# Changing a nanobody against a carrier domain-containing protein

The starting design is a nanobody (VHH) that sits across a mostly helical patch of its target, a carrier domain-containing protein from Actinomycetes. All structures and binding effects described here come from computation, with nothing measured.

Target: MTHPDPAPRPELVALVRQAWAEVLDTDEDAVPLETGFFEAGGNSMLLVLLGDVLGDTAGTPLDPVELFQHSTVRAQAGLLAEVEQGAQPHA

Starting nanobody: QVQLVESGGGLVQAGGSLRLSCAASGFTNSDFDGYWYRQAPGKEREWVAAIIVIFGMAEYADSVKGRFTISRDNAKNTVYLQMNSLKPEDTAVYYCYVEGDGDYWGQGTQVTVSA

This is the structural model for those sequences.
């Protein structure tokens, strides 16, 4: 009956988590979902790289400022979901 | 040679304030991102705050948001951390980190917050 507010699809969360693992050079299992990128060991240069990796996956460049402000895996999966919604499905 | 010197640490009662300074010398330009980290005894170092020049923005760990403010003075090549409403769990050695042409760390300054 009641369902939680929309969370990003598990596929998007997994894509972001995998990108973090590559950028932070760590195991995907070690990437937290609710910890900020800088708290997880990132920095500004790695954030720019993260934007490139996610942009390749999303098919459009992601703004590093948005990634800085929405700094968790979950929040960034939400940004990817917004990009998908901009590509309207056939009606 | 780039050197970072932290200062401003000390002993303070809970609810008090301290201002940390990180003076950077040896840089040939002032375009560097500033960071503060801290390490409590027996714990891993954790990120506290960052100020990113190209974004003109600062960000904070959740545990310090609303209490700490990072800033910089470009003319002095100095990064500051204003710490208000201090808690005993803020007790740690605080390290300045600067990201520029390379990675540079300060030696640390002790902050001790007593109940």
């Amino acid at each position: 009956m009641t369902h939680p507010d929309p969370a990003p699809r598990p596929e998007l969360v997994a894509l972001v988590r995998q990108a973090w693992a590559e950028v932070l050079d760590t195991d995907e299992d070690a990437v937290p979902l609710e910890t900020g990128f800088f708290e997880a060991g990132g920095n500004s240069m790695l954030l720019v790289l993260l934007g490139d990796v996610l942009g390749d996956t999303a098919g459009t460049p992601l703004d590093p400022v948005e990634l800085f402000q929405h700094s968790t895996v979950r929040a960034q999966a939400g940004l990817l979901a917004e990009v998908e919604q901009g590509a309207q499905p056939h009606a | 040679q780039v050197q970072l010197v932290e200062s401003g640490g000390g002993l303070v009662q809970a609810g008090g304030s301290l201002r940390l300074s990180c003076a950077a010398s040896g840089f040939t330009n002032s375009d560097f991102d500033g960071y503060w980290y801290r390490q409590a005894p027996g714990k891993e170092r954790e990120w506290v705050a960052a100020i990113i020049v190209i974004f003109g923005m600062a960000e904070y760990a959740d545990s310090v948001k609303g209490r700490f403010t990072i800033s910089r003075d470009n003319a002095k090549n100095t990064v500051y951390l204003q710490m208000n409403s201090l808690k005993p769990e803020d007790t740690a050695v605080y390290y300045c980190y600067v990201e520029g042409d390379g990675d540079y760390w300060g030696q640390g300054t002790q902050v001790t917050v007593s109940a």

Residues are numbered sequentially along each chain, without an antibody numbering scheme.

The binder's CDR2 covers a hydrophobic surface. Ala50 rests on target Phe38, Ile52 on target Phe38, Ser44 and Phe68, and Phe55 on target Leu47, Pro64, Val65 and Phe68. Binder Met57 and Glu59 also touch target Phe68.

Nearby, target Ser44 forms hydrogen bonds with binder Asp33 and Tyr35 in CDR1 and Glu99 in CDR3. In the binder's framework, Trp47 lies against target Phe38 and Glu39, while Asp62 sits close to the like charge of that glutamate.

Each variant changes the binder and is compared with the incumbent, the best design so far.

## Ala50 to Met

Would the Ala50 to Met variant be predicted to bind more weakly than the incumbent, or more strongly? More weakly, most likely, so the starting design stays.

Alanine places just a methyl group against target Phe38. The variant has no reliable modelled pose, so its new contacts are unknown, but a longer side chain may crowd the ring.

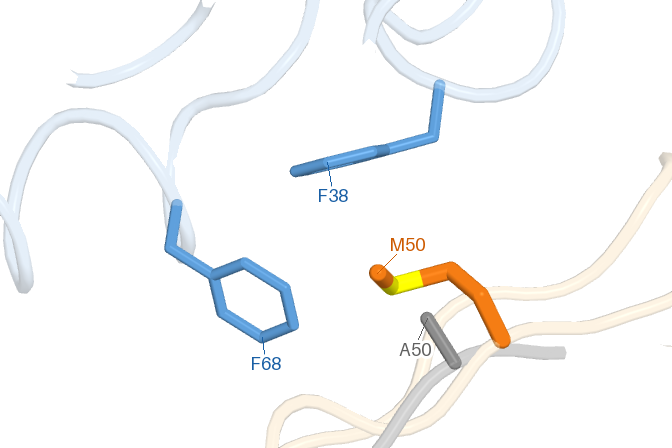
Ala50 to Met beside target Phe38 and Phe68, with the old side chain gray, the new one orange and target residues blue. These views use one predicted model apiece and draw its polar contacts as dashes; the text goes by what most predictions agree on, which may be fewer bonds.

## Asp33 to Glu, Ile52 to Val, Ala58 to Val and Tyr97 to Arg

Do these changes strengthen the binder's predicted hold? No, it weakens, and they are dropped.

No clear pose emerges. Glutamate lengthens a hydrogen-bonding partner of target Ser44, and valine trims Ile52's bulk against the target's phenylalanines. Ala58 only grazes target Phe68, as CDR3's Tyr97 does target Asn43. No single change can be blamed.

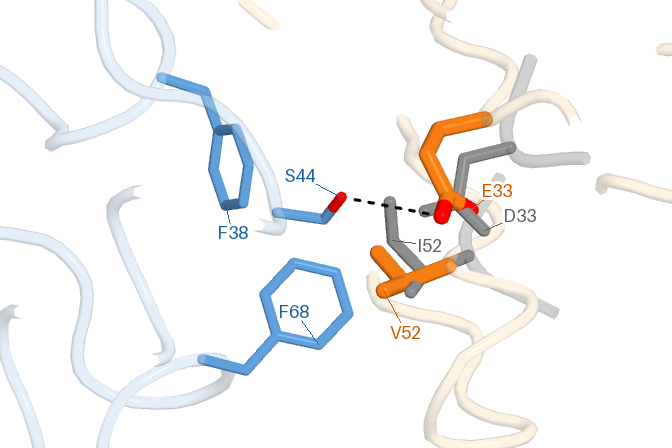
Ile52 to Val and Asp33 to Glu, with target Phe38, Ser44 and Phe68.

## Met57 to Asp

Does Met57 to Asp reduce the binder's predicted affinity? Yes, affinity seems to decrease, and the incumbent remains.

Methionine lies against target Phe68 and Gln69, whereas the variant cannot be placed with confidence. This particular design may depend on that packing, which a short, charged side chain would struggle to reproduce.

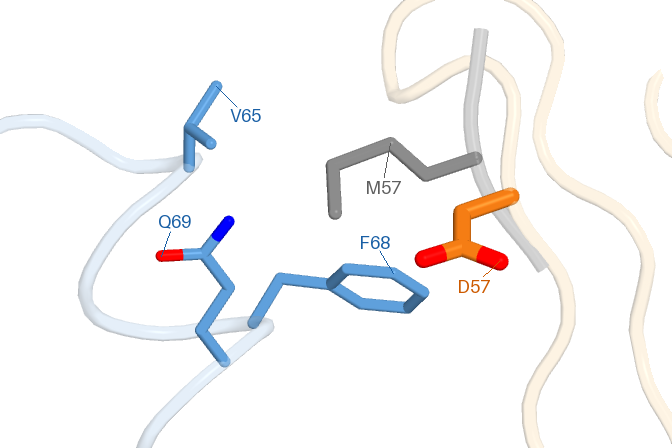
Met57 to Asp near target Val65, Phe68 and Gln69.

## Asp33 to Thr and Tyr35 to Val

With both changes, would the modelled complex be more or less stable? Less stable, so neither is kept.

Both original residues hydrogen-bond to target Ser44, and Tyr35 also leans on target Phe38 and Asn43. Threonine lacks aspartate's charge, and valine lacks tyrosine's reach and hydroxyl. Together these losses may explain why the pose becomes uncertain.

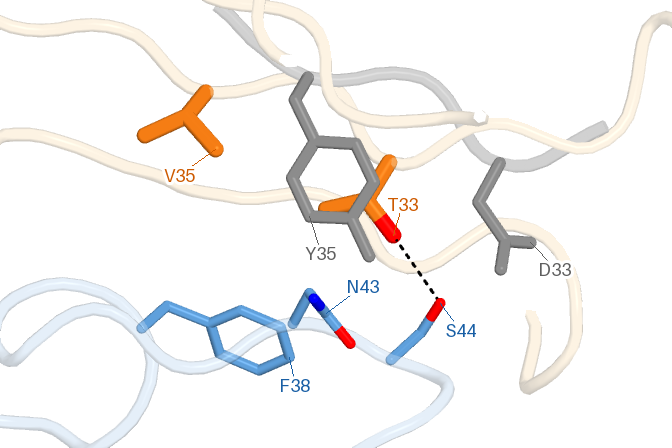
Tyr35 to Val and Asp33 to Thr, with target Phe38, Asn43 and Ser44.

## Ile52 to Leu, Ala58 to Pro, Glu59 to Ser and Glu99 to Asp

Would this variant be expected to bind more weakly or more strongly? More weakly, and the incumbent stands.

Leucine reshapes the contact with the target's phenylalanines, and proline constrains the CDR2 backbone. Serine shortens the reach toward target Phe68, as aspartate does toward target Asn43, Ser44 and Met45. Without a dependable pose, any of these could be responsible.

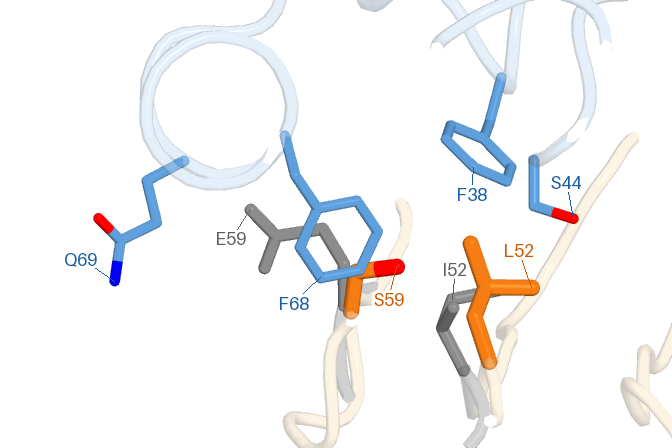
Ile52 to Leu and Glu59 to Ser, with the variant laid onto the incumbent's pose beside target Phe38, Ser44, Phe68 and Gln69.

## Asp33 to Gly and Tyr97 to Glu

Does this pair strengthen predicted binding? No, binding gets weaker, and the pair is discarded.

The model finds no convincing placement. Glycine removes the side chain that bonds to target Ser44, which seems a likelier cost than altering Tyr97's faint contact with target Asn43, though the effects are not separated.

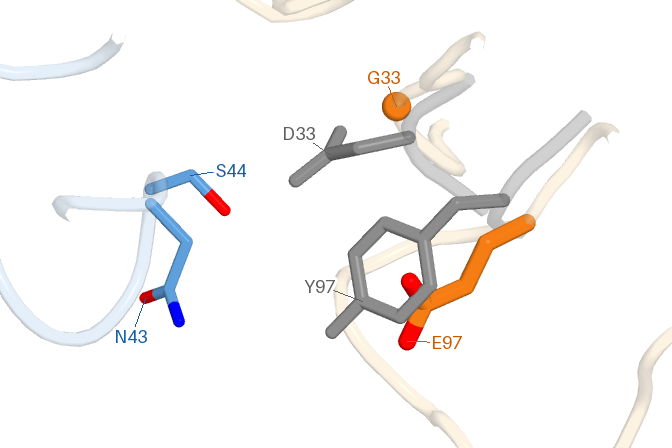
Asp33 to Gly and Tyr97 to Glu near target Asn43 and Ser44.

## Asp33 to Tyr, Tyr35 to Arg, Ala50 to Val and Phe55 to Tyr

Do these changes reduce predicted affinity? Yes, it seems to fall, leaving the starting design in place.

Two partners of target Ser44 are replaced, bulk is added beside target Phe38, and a hydroxyl enters the hydrophobic patch around target Pro64. Each could disturb the fit, and the pose is too uncertain to say which does.

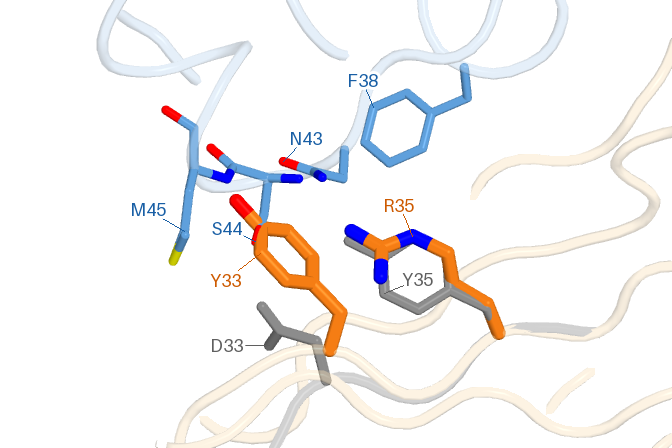
Tyr35 to Arg and Asp33 to Tyr, with the variant laid onto the incumbent's pose beside target Phe38, Asn43, Ser44 and Met45.

## Phe32 to Tyr, Val53 to Phe, Glu59 to Gln and Glu99 to Gln

If these changes went in, would the modelled complex be more or less stable? More stable, and this variant becomes the incumbent.

Val53 has no lasting target contact, but Phe53 packs against target Ser44 and Met45 and bonds to that serine through its own backbone. Gln59 keeps the contact with target Phe68, adds target Phe38 and hydrogen-bonds to the Phe68 backbone. Unlike glutamate, its amide can donate such a bond.

Gln99 still touches target Asn43 but gives up target Met45 and the bond to Ser44. CDR1 position 32 makes no consistent contact as either residue.

Elsewhere, binder Asp33 gains packing and a bond to the backbone of target Ser44. Binder Tyr35 trades its contacts with target Asn43 and Ser44 for a bond to the backbone of target Gly42. The credit belongs to the changes as a group.

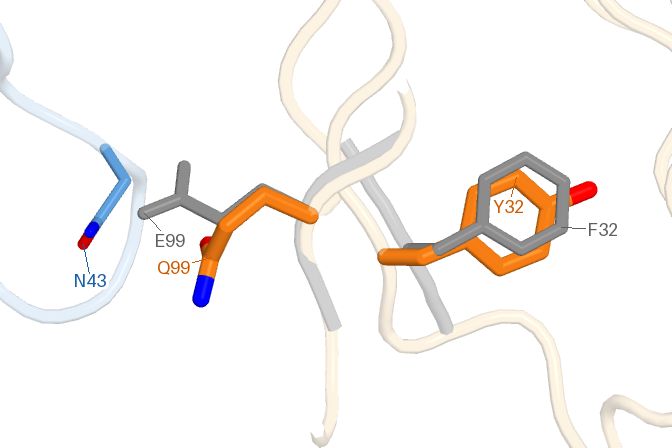
Glu99 to Gln and Phe32 to Tyr, with the old binder laid onto the new pose and target Asn43 drawn.

## Asp33 to Leu, Phe53 to Ser, Ile54 to Leu and Ala58 to Leu

Would this variant be predicted to bind more weakly or more strongly? Far more weakly, so it is set aside.

In the incumbent, Asp33, Phe53 and CDR2's Ile54 all touch target Ser44, while Ala58 is peripheral. Leucine cannot make aspartate's side-chain hydrogen bonds, and serine offers little of phenylalanine's surface. Disturbing this cluster plausibly explains why no firm pose remains.

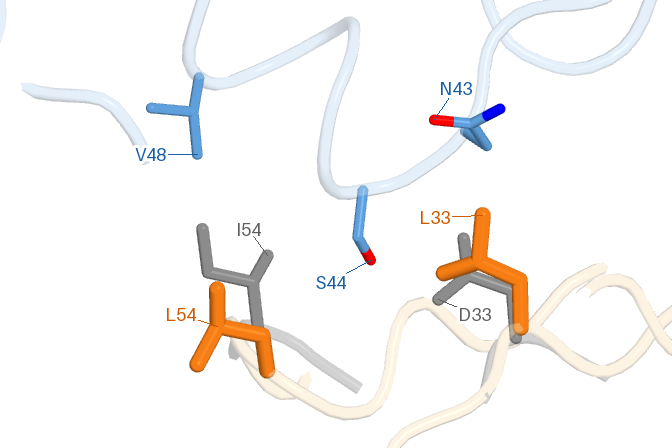
Asp33 to Leu and Ile54 to Leu, with the variant laid onto the incumbent's pose beside target Asn43, Ser44 and Val48.

## Tyr35 to His and Ile52 to Tyr

Do these changes strengthen the predicted hold? No, it becomes much weaker, and the incumbent is retained.

Histidine may be too short to preserve Tyr35's bond to target Gly42. Tyrosine may be too large for Ile52's place against target Phe38 and Phe68. Both are inferences, since the variant's position is unresolved.

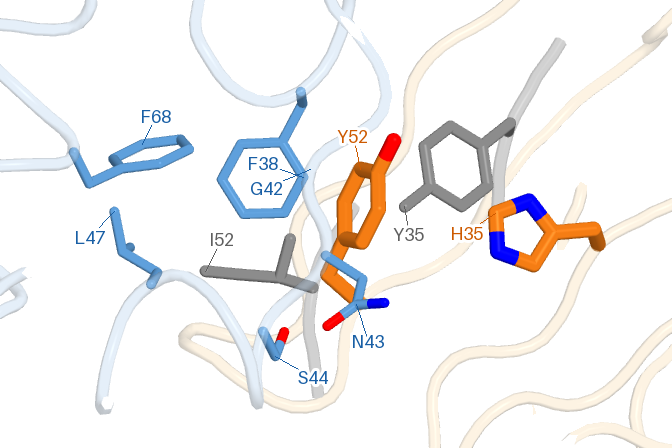
Ile52 to Tyr and Tyr35 to His, with target Phe38, Gly42, Asn43, Ser44, Leu47 and Phe68.

## Met57 to Arg and Gln59 to Glu

Does this pair reduce predicted affinity? Yes, sharply, and neither change is carried forward.

Both positions touch target Phe68 in the incumbent, but the variant has no trustworthy pose. Returning to glutamate removes the amide that probably supplies the bond to that residue's backbone. The long, charged arginine may add its own cost.

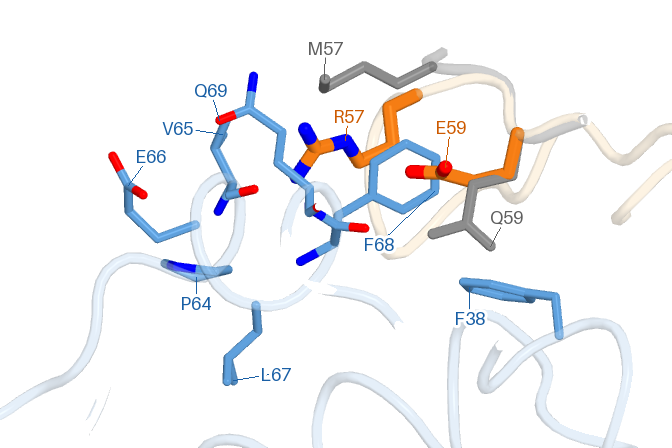
Gln59 to Glu and Met57 to Arg, with the variant laid onto the incumbent's pose beside target Phe38 and Pro64 through Gln69.

## Asp33 to Ser and Ile52 to Phe

With these changes, would the modelled complex be more or less stable? Much less stable, so the incumbent stays.

Serine is unlikely to match aspartate's bonds to both the side chain and backbone of target Ser44. Phenylalanine is hydrophobic like isoleucine, but its ring may jam against target Phe38 and Phe68. No clear pose is available to distinguish these explanations.

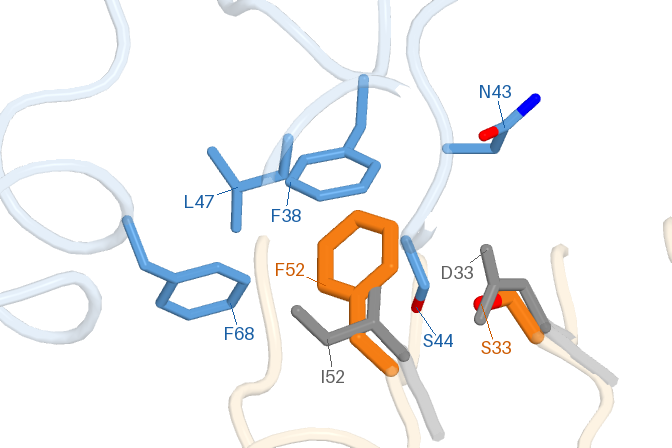
Ile52 to Phe and Asp33 to Ser, with the variant laid onto the incumbent's pose beside target Phe38, Asn43, Ser44, Leu47 and Phe68.

## Ile52 to Val, Phe53 to Asn, Phe55 to His and Ala58 to Arg

Would this variant be expected to bind more weakly or more strongly? Far more weakly, and it is dropped.

The changes strip hydrophobic surface from CDR2 where it meets target Phe38, Phe68, Met45 and Pro64, and add a charge at the edge. That combined loss could account for the absence of a settled pose.

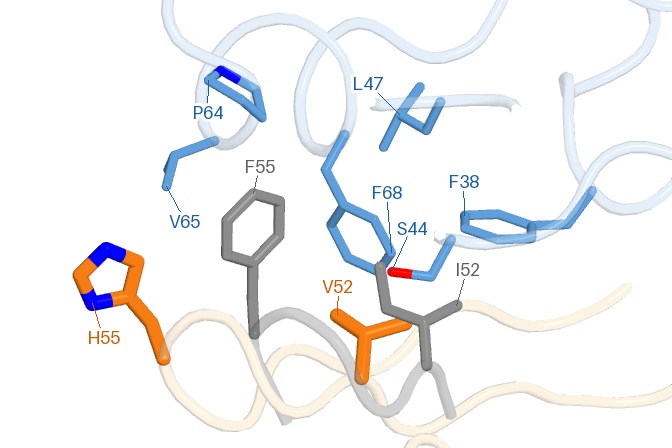
Ile52 to Val and Phe55 to His, with target Phe38, Ser44, Leu47, Pro64, Val65 and Phe68.

## Phe53 to Thr

Does Phe53 to Thr strengthen predicted binding? No, binding gets weaker, so phenylalanine stays.

Threonine could in principle keep the backbone bond to target Ser44, but it offers less surface to that residue and target Met45. The pose becomes doubtful, and this lone change suggests that the ring itself contributes.

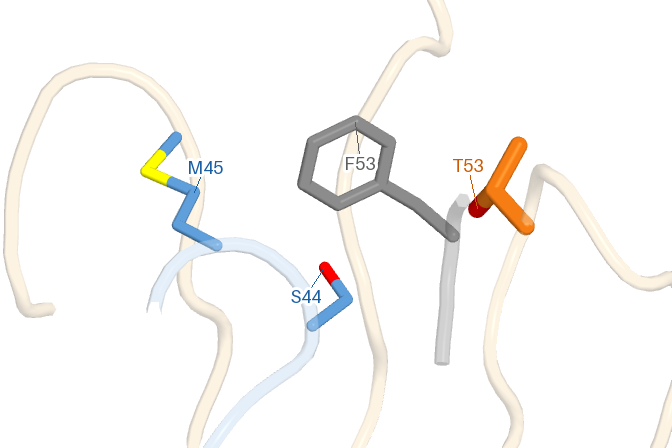
Phe53 to Thr beside target Ser44 and Met45.

## Ile54 to Val

Does Ile54 to Val reduce predicted affinity? Yes, it seems to decrease, and isoleucine is kept.

Ile54 rests against target Ser44. Valine is only one carbon smaller, yet the variant cannot be placed reliably. The fit may depend on isoleucine's exact shape, though the contacts do not establish why.

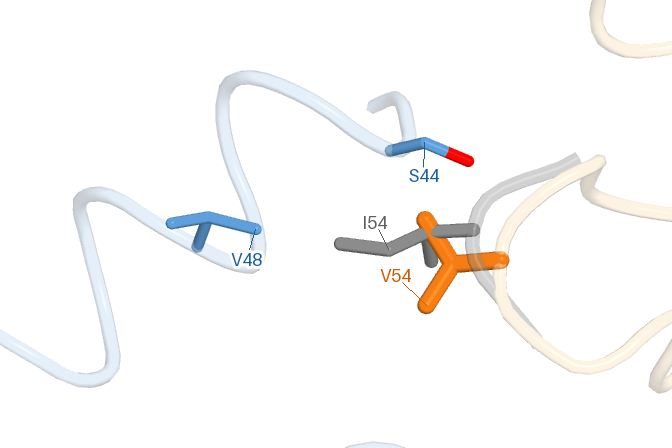
Ile54 to Val near target Ser44 and Val48.

## Phe55 to Ile and Asp101 to Glu

If both changes went in, would the modelled complex be more or less stable? Much more stable, making this variant the incumbent.

By this stage, Phe55 touches only target Pro64. Ile55 reaches target Leu47, Pro64, Val65 and Phe68, and binder Ile52 regains contact with target Ser44. A compact, branched side chain appears to nest better here than a flat ring.

CDR3 position 101 has no persistent target contact before or after. That points toward Ile55, although neither change is tested alone.

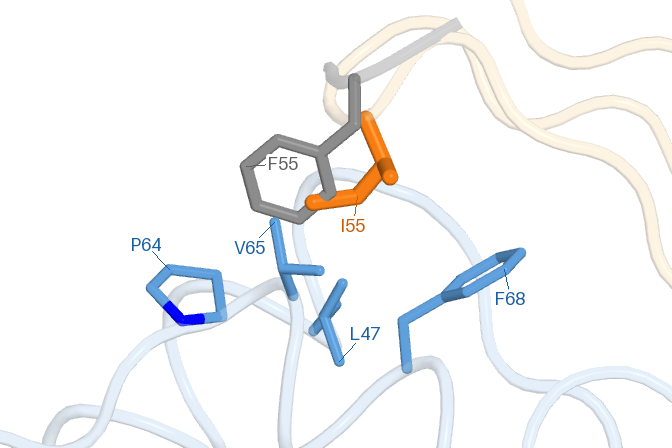
Phe55 to Ile among target Leu47, Pro64, Val65 and Phe68.

## Met57 to Asp

Would Met57 to Asp now be predicted to bind more weakly than the incumbent, or more strongly? More strongly, most likely, and the change is kept.

Methionine and aspartate both pack against target Phe68, so the contacts do not explain the gain. The same change weakens predicted binding in the starting design. Perhaps, with Gln59 and Ile55 now holding target Phe68, methionine's bulk is no longer needed.

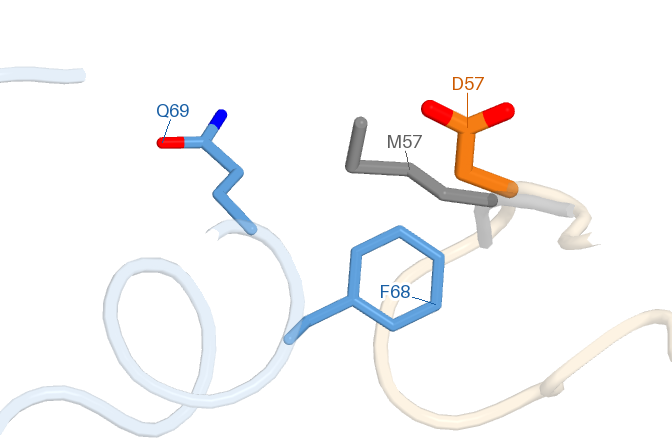
Met57 to Asp beside target Phe68 and Gln69.

## The final design

This last variant is the best overall, with a confidently modelled interface and far better predicted binding than the start. It carries Phe32 to Tyr, Val53 to Phe, Phe55 to Ile, Met57 to Asp, Glu59 to Gln, Glu99 to Gln and Asp101 to Glu.

Final nanobody: QVQLVESGGGLVQAGGSLRLSCAASGFTNSDYDGYWYRQAPGKEREWVAAIIFIIGDAQYADSVKGRFTISRDNAKNTVYLQMNSLKPEDTAVYYCYVQGEGDYWGQGTQVTVSA

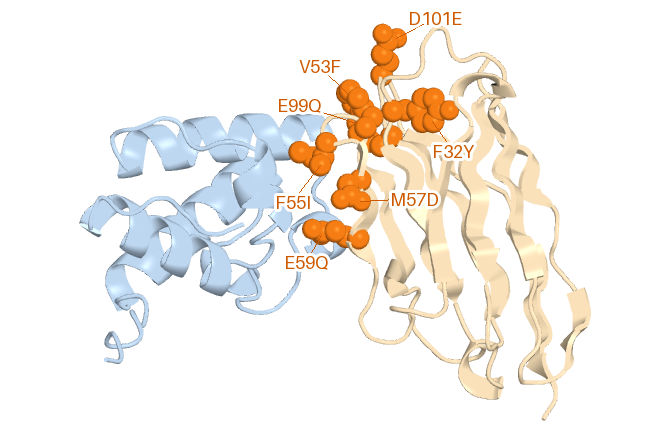
The whole final complex, with the target pale blue, the binder pale orange and side chains that differ from the start as orange spheres.

## What this target wants from a binder

The predictions favor close hydrophobic packing. Binder Ile52 meets target Phe38 and Phe68, Ile55 covers the patch around target Pro64, and Trp47 lies against target Phe38 and Glu39.

They also favor a cluster around target Ser44: aspartate at binder position 33 for hydrogen bonds, and Phe53 and Ile54 for packing and bonds from their backbones. Binder Tyr35 bonds to the backbone of target Gly42, while neutral amides at 59 and 99 bond to the backbone of target Phe68 and to target Asn43, respectively.

The models argue against shrinking binder residues 53 or 54 and against enlarging Ala50. Every variant replacing Asp33, Tyr35 or Ile52 also fares worse, though always with other changes present. Aspartate at 57 is favored only in the later design, so that position is best judged together with its neighbors.